# Reading an antibody interface on a SinR family protein

A tryptophan sits on a strand of this binding site, with helices and loops making up the surface around it. The target is a SinR family protein from Pasteurellaceae, possibly a single domain of it, and the binder is an antibody Fv. Every complex described here is a computed model, and every binding outcome is a prediction rather than a measurement.

Target sequence: MKNYLISYDLHSPHQDYSSLINKIKTAPYWAKVNDSAWFIKSPLTTMQIVNQLEQEIDHNDVVFVAEMSSCGWSKSLDQDVQSFIFNNWNA

Starting design: VH: QVQLVQSGAEVKKPGSSVKVSCKASGGTFGNVVVNWVRQAPGQGLEWMGGIIHFSGTANYAQKFQGRVTITADKSTSTAYMELSSLRSEDTAVYYCAREIDLDYVPKYAMDVWGQGTTVTVSS VL: QSVLTQPPSASGTPGQRVTISCSGSSSIIGGNGVNWYQQLPGTAPKLLIYDNNKRPSGVPDRFSGSKSGTSASLAISGLQSEDEADYYCAAPGATETLRVFGGGIKLTVL

The predicted pose of the binder on its target:
């Protein structure tokens, strides 16, 4: 499986984006990095992931998906998230 | 709080199939894995498989691959486990269990369990 | 047998402290957190501890968990007669889509 960063920019402040979050959480491995960014592991390609996530957002919203060869974080990242990414990076 | 209510006890003959239901009451399953775990008389807990209720994606223990099918109906907040080609050693209590719903990372912990469904396989 | 190994039984007396162990490979116990379940006779299992040492709401603080290397432990202080039950450790398997239970340990309160 490959390691991905998902980043989004959501432009409808009264819209319920729970379906987008639910779709991200269907990945085999997931962790919330910040309010608009997620780590996942997935066997899918970047465009397959984008196609799945686009179904859950409006046309004015942005989703960006990047395959990562490495990542790092500041000390303030949630400790459970740090441990999850570290422990599962090579899974 | 959410409760998981399972279908009633079943008596089956060898070679038949059983389908057990698990309904979320007082809420929904949420965006979590729903697991199926069985326990034969006097034995320990045995994981059979699980389903991400939102997506319908299921994963199975190797031992049950090909005999078990786990499905979900989001409209009724109900998960199902069907076990085919029943044998006497499939006599057990079958539990469904929901994993804890956390915002940051999965913890894989089963925080809500159904009451169990007794399945007896006898000739 | 089980990928997670527990002794078959343990015992203690009311008011004392008992420790229940669970061991596994580094890929199972060394990776993700260990969860603990209590099963009272004739009932469904109940989550006691998750992610090694975290207690869900409603579980008394006399239940505690720890992990060191490839071994996890559940400690019960102030042992009570109602603590007589089966106790299971659990973890994700070699891949996170799998779940593994220990063989279980029967705790007798004398």
């Amino acid at each position: 499986m490959k390691n991905y960063l998902i980043s989004y920019d959501l432009h409808s402040p009264h819209q319920d984006y729970s379906s987008l979050i639910n779709k991200i959480k269907t990945a085999p491995y997931w962790a919330k990095v910040n309010d608009s960014a997620w780590f996942i592991k997935s066997p899918l390609t970047t465009m397959q992931i984008v196609n799945q996530l686009e179904q859950e957002i409006d046309h004015n919203d942005v989703v960006f998906v990047a395959e990562m060869s490495s990542c790092g974080w500041s000390k303030s990242l949630d400790q459970d998230v740090q441990s999850f990414i570290f422990n599962n990076w090579n899974a | 709080q959410v409760q998981l209510v399972q279908s009633g006890a079943e008596v089956k003959k060898p070679g038949s199939s059983v389908k057990v239901s698990c309904k979320a009451s007082g809420g929904t399953f949420g965006n979590v894995v729903v697991n199926w775990v069985r326990q034969a008389p006097g034995q320990g807990l045995e994981w059979m498989g699980g389903i991400i209720h939102f997506s319908g994606t299921a994963n199975y223990a190797q031992k049950f691959q090909g005999r078990v099918t786990i499905t979900a109906d989001k409209s009724t907040s109900t998960a199902y486990m069907e076990l085919s080609s029943l044998r006497s050693e499939d006599t057990a209590v079958y539990y469904c269990a929901r994993e804890i719903d956390l915002d940051y990372v999965p913890k894989y912990a089963m925080d809500v369990w159904g009451q169990g469904t007794t399945v007896t396989v006898s000739s | 047998q089980s990928v997670l190994t527990q002794p078959p039984s343990a015992s203690g007396t009311p008011g004392q402290r008992v420790t229940i162990s669970c061991s596994g490979s580094s890929s199972i116990i060394g990776g993700n957190g260990v969860n603990w379940y209590q099963q009272l006779p004739g009932t469904a299992p109940k989550l006691l501890i998750y992610d090694n040492n975290k207690r869900p709401s409603g579980v008394p603080d006399r239940f505690s968990g720890s992990k060191s290397g490839t071994s996890a432990s559940l400690a019960i202080s102030g042992l009570q007669s109602e603590d007589e039950a089966d106790y299971y450790c659990a973890a994700p398997g070699a891949t996170e889509t799998l779940r593994v239970f220990g063989g279980g340990i029967k705790l007798t309160v004398l």

Numbering runs sequentially along each chain, not by an antibody convention. Each candidate is made from the best design so far, called the baseline, and compared with it.

## 1. Heavy-chain V105A

Heavy-chain Val105, in CDR-H3, nestles among the target's Ala31, Asp80, Val81 and Phe84. Modeling suggests that with V105A the binder loses much of its affinity. No reliable bound arrangement emerges. Alanine probably leaves too much space unfilled between the target's strand and helix.

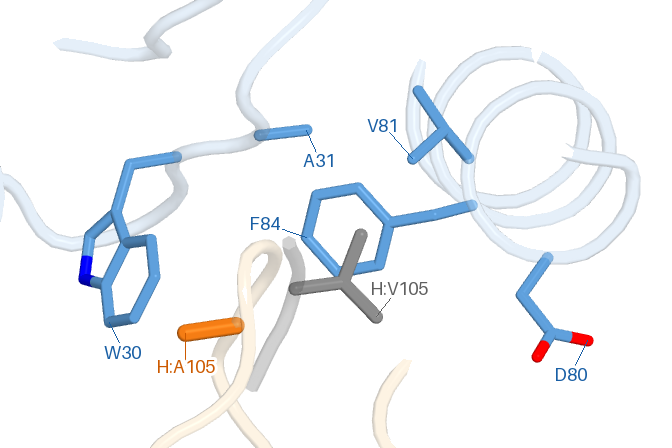
Heavy-chain V105A near target Ala31, Val81 and Phe84, with the old side chain gray, the new one orange and target residues blue. The close-ups each come from a single predicted structure, whose polar contacts are dashed; the text follows the consensus of the predictions, so the two can differ.

## 2. Heavy-chain P106D

Next along the loop, heavy-chain Pro106 rests against target Trp30 and Phe84. With P106D, the binder is predicted to underperform the baseline badly. Its placement becomes uncertain, plausibly because burying a carboxylate against aromatic rings is costly and the loop loses proline's rigidity.

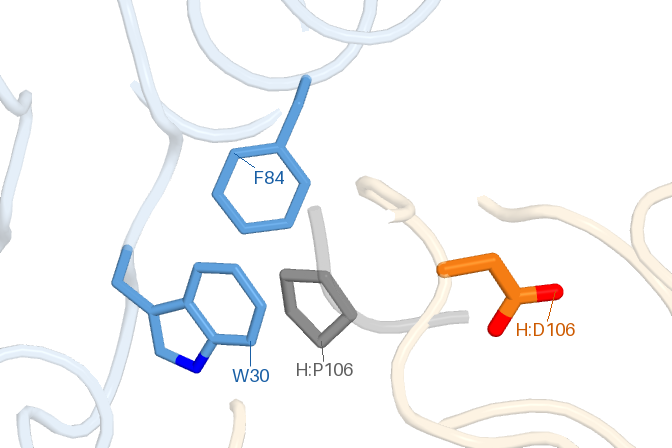
Heavy-chain P106D, laid onto the earlier design's pose, beside target Trp30 and Phe84.

## 3. Heavy-chain P106E / light-chain E96R

This candidate replaces the same proline along with light-chain Glu96, which lies against target Pro28 and Tyr29 from CDR-L3. Following P106E/E96R, the modeled complex shows severely impaired binding. Again there is no dependable pose. An acid replacing the proline is the likely culprit, although the arginine's share cannot be separated.

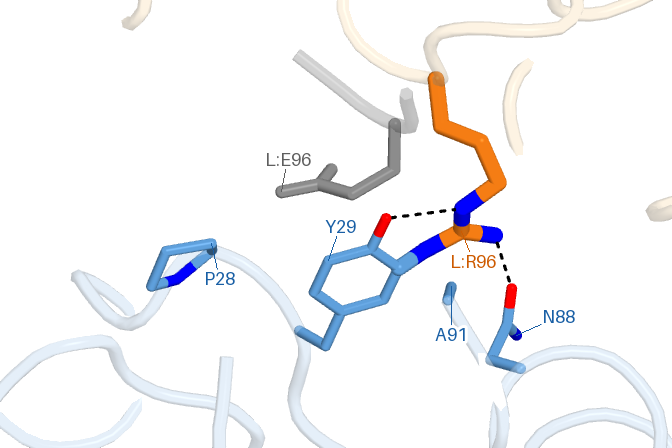
Light-chain E96R with target Pro28, Tyr29, Asn88 and Ala91.

## 4. Light-chain G31R

Light-chain Gly31, in CDR-L1, hydrogen-bonds through its backbone to target Asn87. Predicted binding after G31R improves, and this candidate becomes the baseline. The arginine lies against Asn87, suggesting that its long side chain supplies contact surface that glycine cannot.

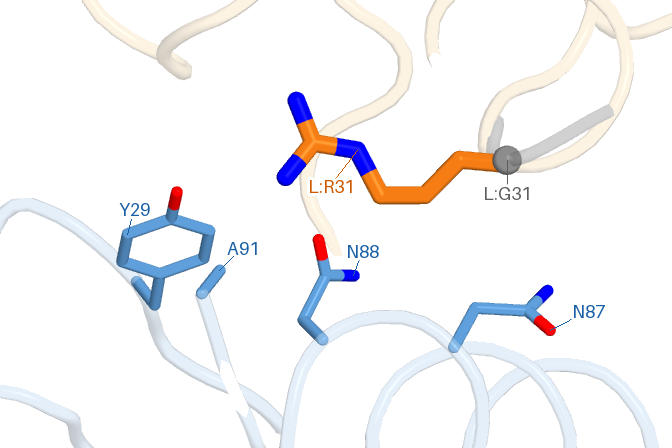
Light-chain G31R with target Tyr29, Asn87, Asn88 and Ala91.

## 5. Heavy-chain D101R

In the baseline, heavy-chain Asp101 of CDR-H3 forms a salt bridge with target Lys25. The D101R variant is predicted to perform far worse. Arginine finds no lasting partner, and heavy-chain Tyr104 loses contact with target Asp78. Reversing the charge probably turns attraction to the lysine into repulsion.

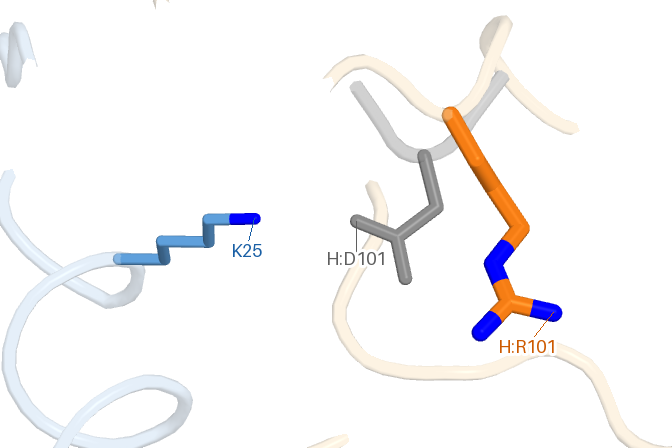
Heavy-chain D101R beside target Lys25.

## 6. Heavy-chain D103I

Heavy-chain Asp103, also in CDR-H3, only grazes target Lys25, Trp30, Lys32 and Trp38. The D103I binder is expected to bind about as strongly as the baseline, which stays in place. Isoleucine brushes the same residues, so the negative charge appears dispensable despite the nearby lysines.

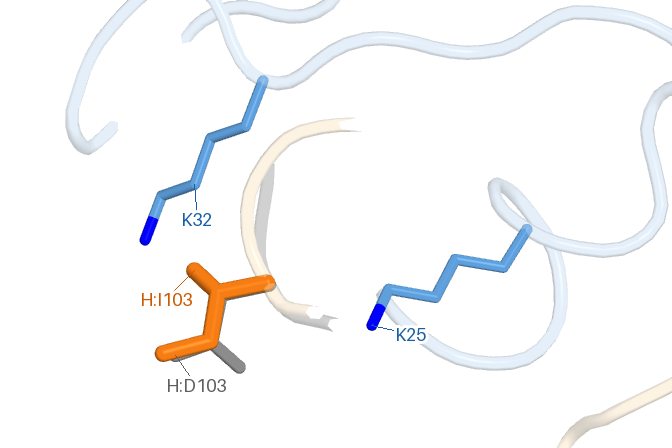
Heavy-chain D103I with target Lys25 and Lys32.

## 7. Heavy-chain D103Y

The same lightly engaged aspartate now becomes tyrosine. Modeling suggests that D103Y costs a great deal of affinity. The new ring settles against target Lys32, while heavy-chain Tyr104 loses its packing there. A bulky ring may displace its neighbor, so a new contact need not be a net gain.

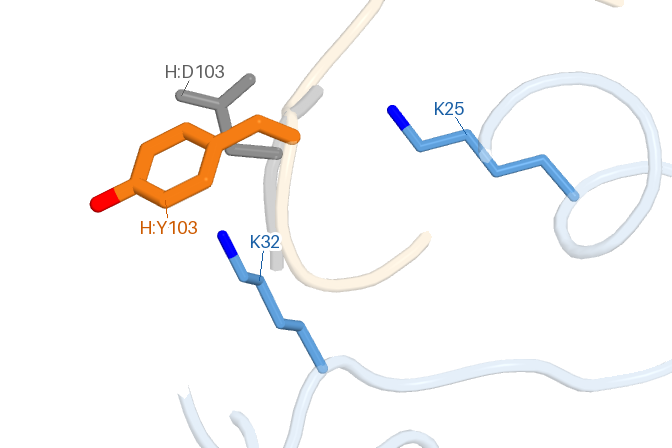
Heavy-chain D103Y with target Lys25 and Lys32.

## 8. Heavy-chain V105F

Phenylalanine replaces heavy-chain Val105 among target Ala31, Asp80, Val81 and Phe84. With V105F, the binder is predicted to fall far short of the baseline, and it cannot be placed with confidence. Taken with the alanine result, this suggests that size matters here as well as hydrophobicity.

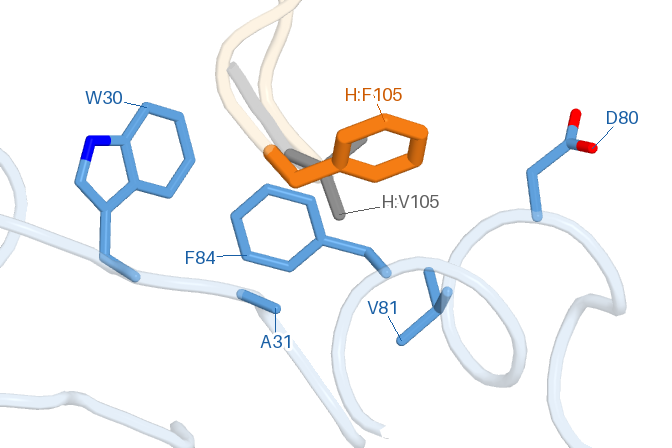
Heavy-chain V105F with target Trp30, Ala31, Asp80, Val81 and Phe84.

## 9. Heavy-chain L102S

Heavy-chain Leu102, in CDR-H3, makes a backbone hydrogen bond to target Lys25. Following L102S, the modeled complex shows improved binding, and the serine is carried forward. The backbone bond persists, and light-chain Arg31 gains contact with target Asn88. The local contacts do not explain the gain, though a small polar residue may suit the loop better.

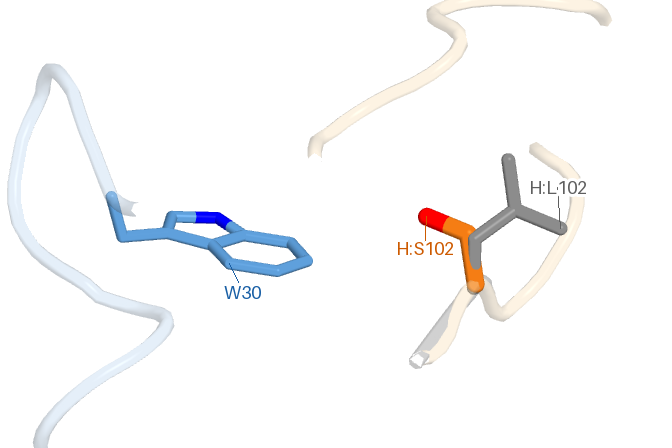
Heavy-chain L102S near target Trp30.

## 10. Heavy-chain N31G / light-chain E96P

Heavy-chain Asn31, in CDR-H1, touches and hydrogen-bonds to target Asn22, while light-chain Glu96 meets target Pro28 and Tyr29. Predicted binding after N31G/E96P improves, and both substitutions enter the baseline.

Glycine scarcely reaches Asn22, while proline keeps glutamate's partners. Light-chain Arg31 leaves target Asn87 and gains Ala91, and heavy-chain Ser55 loses target Thr26. Proline may steady CDR-L3 against the target's rings, but neither substitution can be credited alone.

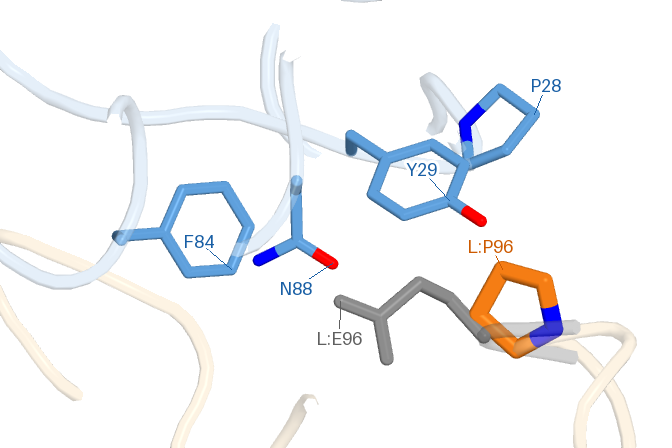
Light-chain E96P with target Pro28, Tyr29, Phe84 and Asn88.

## 11. Heavy-chain Y104L/P106L

Heavy-chain Tyr104 pairs backbone to backbone with target Lys32 and lies against Lys32, Asp78 and Val81. Heavy-chain Pro106 meets target Trp30 and Phe84. The Y104L/P106L variant is predicted to perform far worse than the baseline.

Heavy-chain Leu104 keeps the backbone bond but packs only against Asp78, and light-chain Pro96 loses target Pro28. Heavy-chain Leu106 retains the aromatic contacts and adds a backbone bond to Trp30, while hydrogen bonds to target Asn22 and Asn88 appear elsewhere. Lost packing or loop rigidity may outweigh these additions.

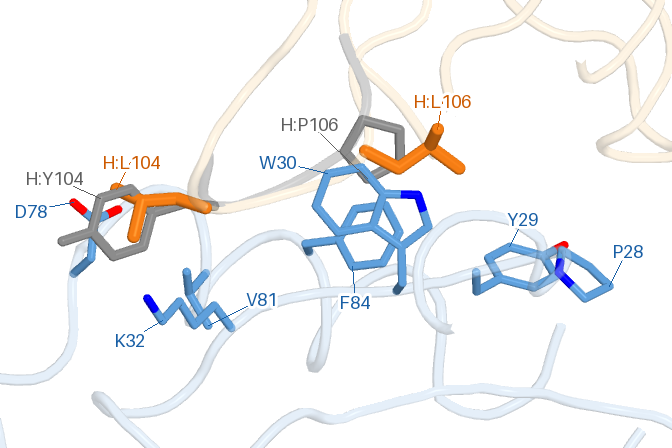
Heavy-chain Y104L/P106L with target Trp30, Lys32, Asp78, Val81 and Phe84.

## 12. Heavy-chain I100L

Heavy-chain Ile100, in CDR-H3, has no persistent contact with the target. The I100L binder is expected to bind about as strongly as the baseline and is not carried forward. Leucine is likewise unengaged. Light-chain contacts with target Ala91 and Pro28 drop away, apparently at little cost.

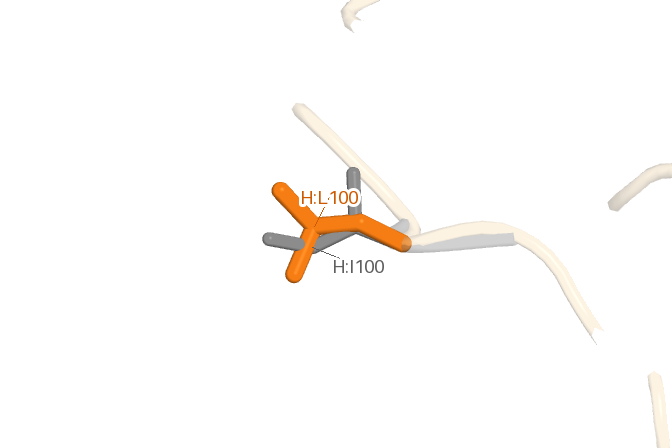
Heavy-chain I100L, with no target residue close enough to draw.

## 13. Heavy-chain Y104M / light-chain N32S

Heavy-chain Tyr104 spans target Lys32, Asp78 and Val81, whereas light-chain Asn32, in CDR-L1, only skims target Phe84 and Asn88. Modeling suggests that with Y104M/N32S the binder roughly retains its affinity, so the baseline stands. Methionine preserves tyrosine's packing partners and backbone bond, and serine makes no lasting contact. Reach may matter more than aromaticity at heavy-chain position 104.

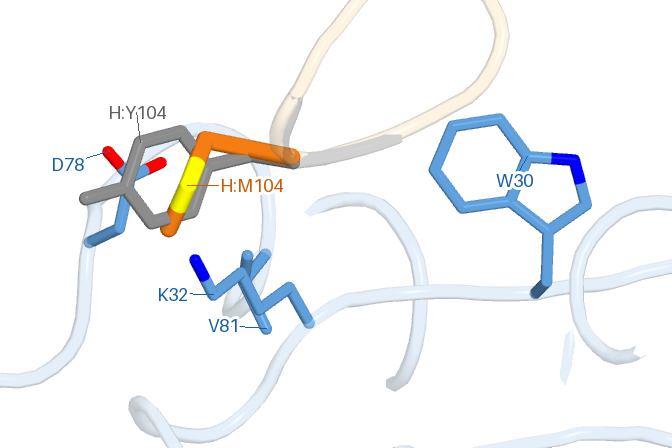
Heavy-chain Y104M with target Trp30, Lys32, Asp78 and Val81.

## 14. Heavy-chain F54I

Heavy-chain Phe54, in CDR-H2, covers Ser19, Asn22 and Lys23 on a target helix. With F54I, the binder is predicted to perform much like the baseline, which is kept. Isoleucine holds only Asn22, and light-chain Pro96 loses target Pro28. The ring's wider coverage seems to add little.

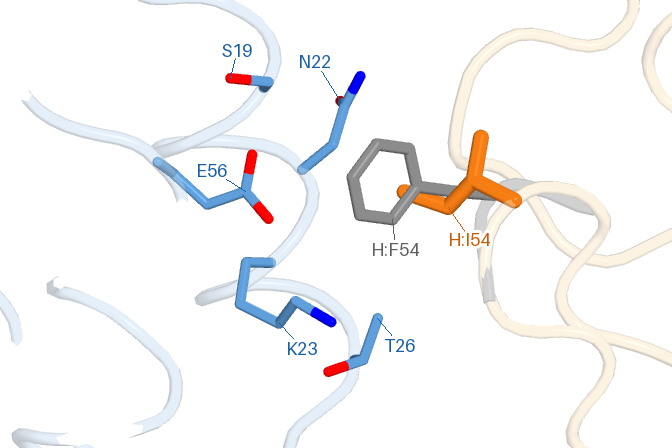
Heavy-chain F54I with target Ser19, Asn22, Lys23, Thr26 and Glu56.

## 15. Heavy-chain P106V / light-chain R31H

Heavy-chain Pro106 sits against target Trp30 and Phe84, and light-chain Arg31 against target Asn88 and Ala91. Following P106V/R31H, the modeled complex shows greatly impaired binding.

Valine keeps the aromatic contacts and bonds to the Trp30 backbone, and heavy-chain Tyr108 bonds to the backbone of target Pro28. However, histidine only grazes target Asn87 and Asn88. Heavy-chain Tyr104 loses its packing against target Lys32 and Val81, and heavy-chain Val105 also loses Val81. CDR-H3 may shift without its proline, though either substitution could contribute.

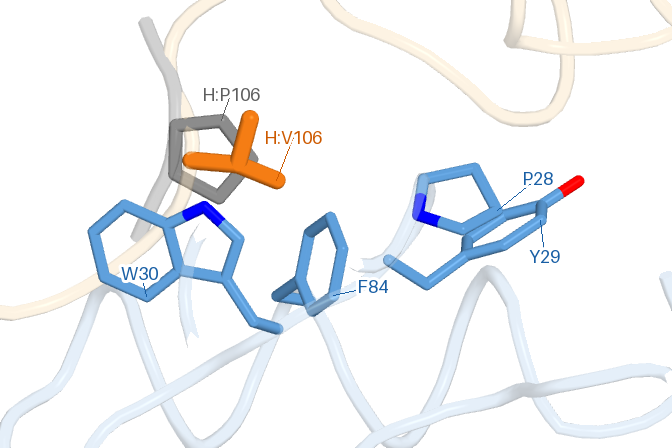
Heavy-chain P106V with target Pro28, Tyr29, Trp30 and Phe84.

## 16. Heavy-chain K107I / light-chain P96G

Heavy-chain Lys107, in CDR-H3, forms a salt bridge with target Asp80, and light-chain Pro96 leans on target Pro28 and Tyr29. Predicted binding after K107I/P96G deteriorates. Isoleucine has no stable partner and glycine just brushes Tyr29, although light-chain Asn32 gains a hydrogen bond to target Asn88. The lost charge pair, the lost packing or both could be responsible.

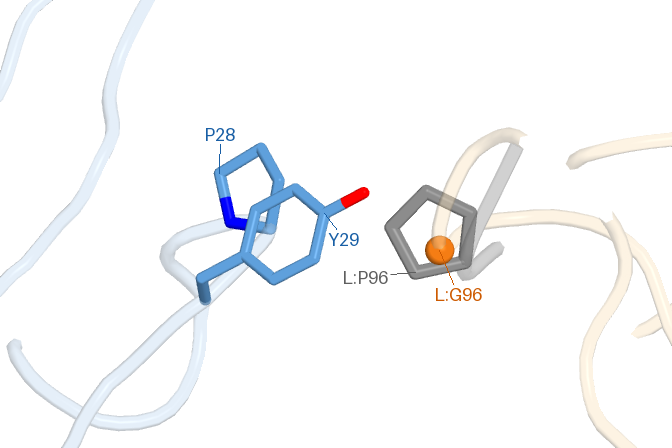
Light-chain P96G with target Pro28 and Tyr29.

## What this target wants from a binder

The best design overall is candidate 10, which carries heavy-chain N31G/L102S and light-chain G31R/E96P. It is predicted to bind far better than the starting design, with a confidently modeled interface.

Final design: VH: QVQLVQSGAEVKKPGSSVKVSCKASGGTFGGVVVNWVRQAPGQGLEWMGGIIHFSGTANYAQKFQGRVTITADKSTSTAYMELSSLRSEDTAVYYCAREIDSDYVPKYAMDVWGQGTTVTVSS VL: QSVLTQPPSASGTPGQRVTISCSGSSSIIGRNGVNWYQQLPGTAPKLLIYDNNKRPSGVPDRFSGSKSGTSASLAISGLQSEDEADYYCAAPGATPTLRVFGGGIKLTVL

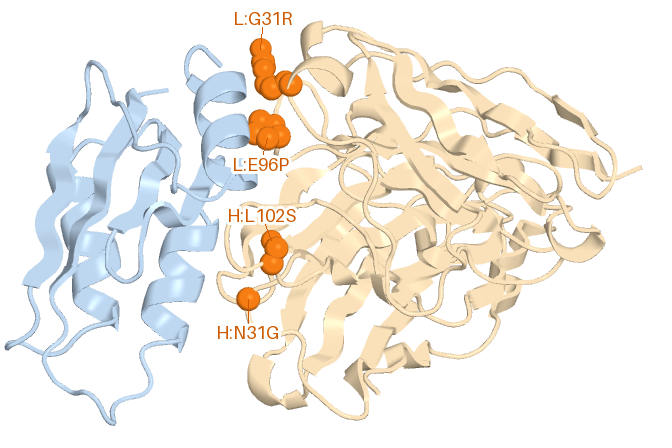
The whole final complex, with the target pale blue, the binder pale orange and side chains that differ from the start as orange spheres.

The predictions favor an interface carried by heavy-chain CDR-H3. Position 104 suits a long side chain, tyrosine or apparently methionine, that reaches target Lys32, Asp78 and Val81. Position 105 favors valine's intermediate size, and position 106 favors proline against target Trp30 and Phe84. Charge pairs flank this core: heavy-chain Asp101 meets target Lys25, while heavy-chain Lys107 and light-chain Lys54 meet target Asp80.

Around the core, the models favor arginine at light-chain 31 and serine at heavy-chain 102, plus heavy-chain Gly31 and light-chain Pro96 as a pair. Heavy-chain positions 54, 100 and 103 tolerate the aliphatic substitutions tried.

In the heavy chain, the predictions argue against shrinking or enlarging Val105, replacing Pro106, reversing the charge at 101 or placing a bulky ring at 103. Extra hydrogen bonds do not appear to make up for disturbed packing in this loop.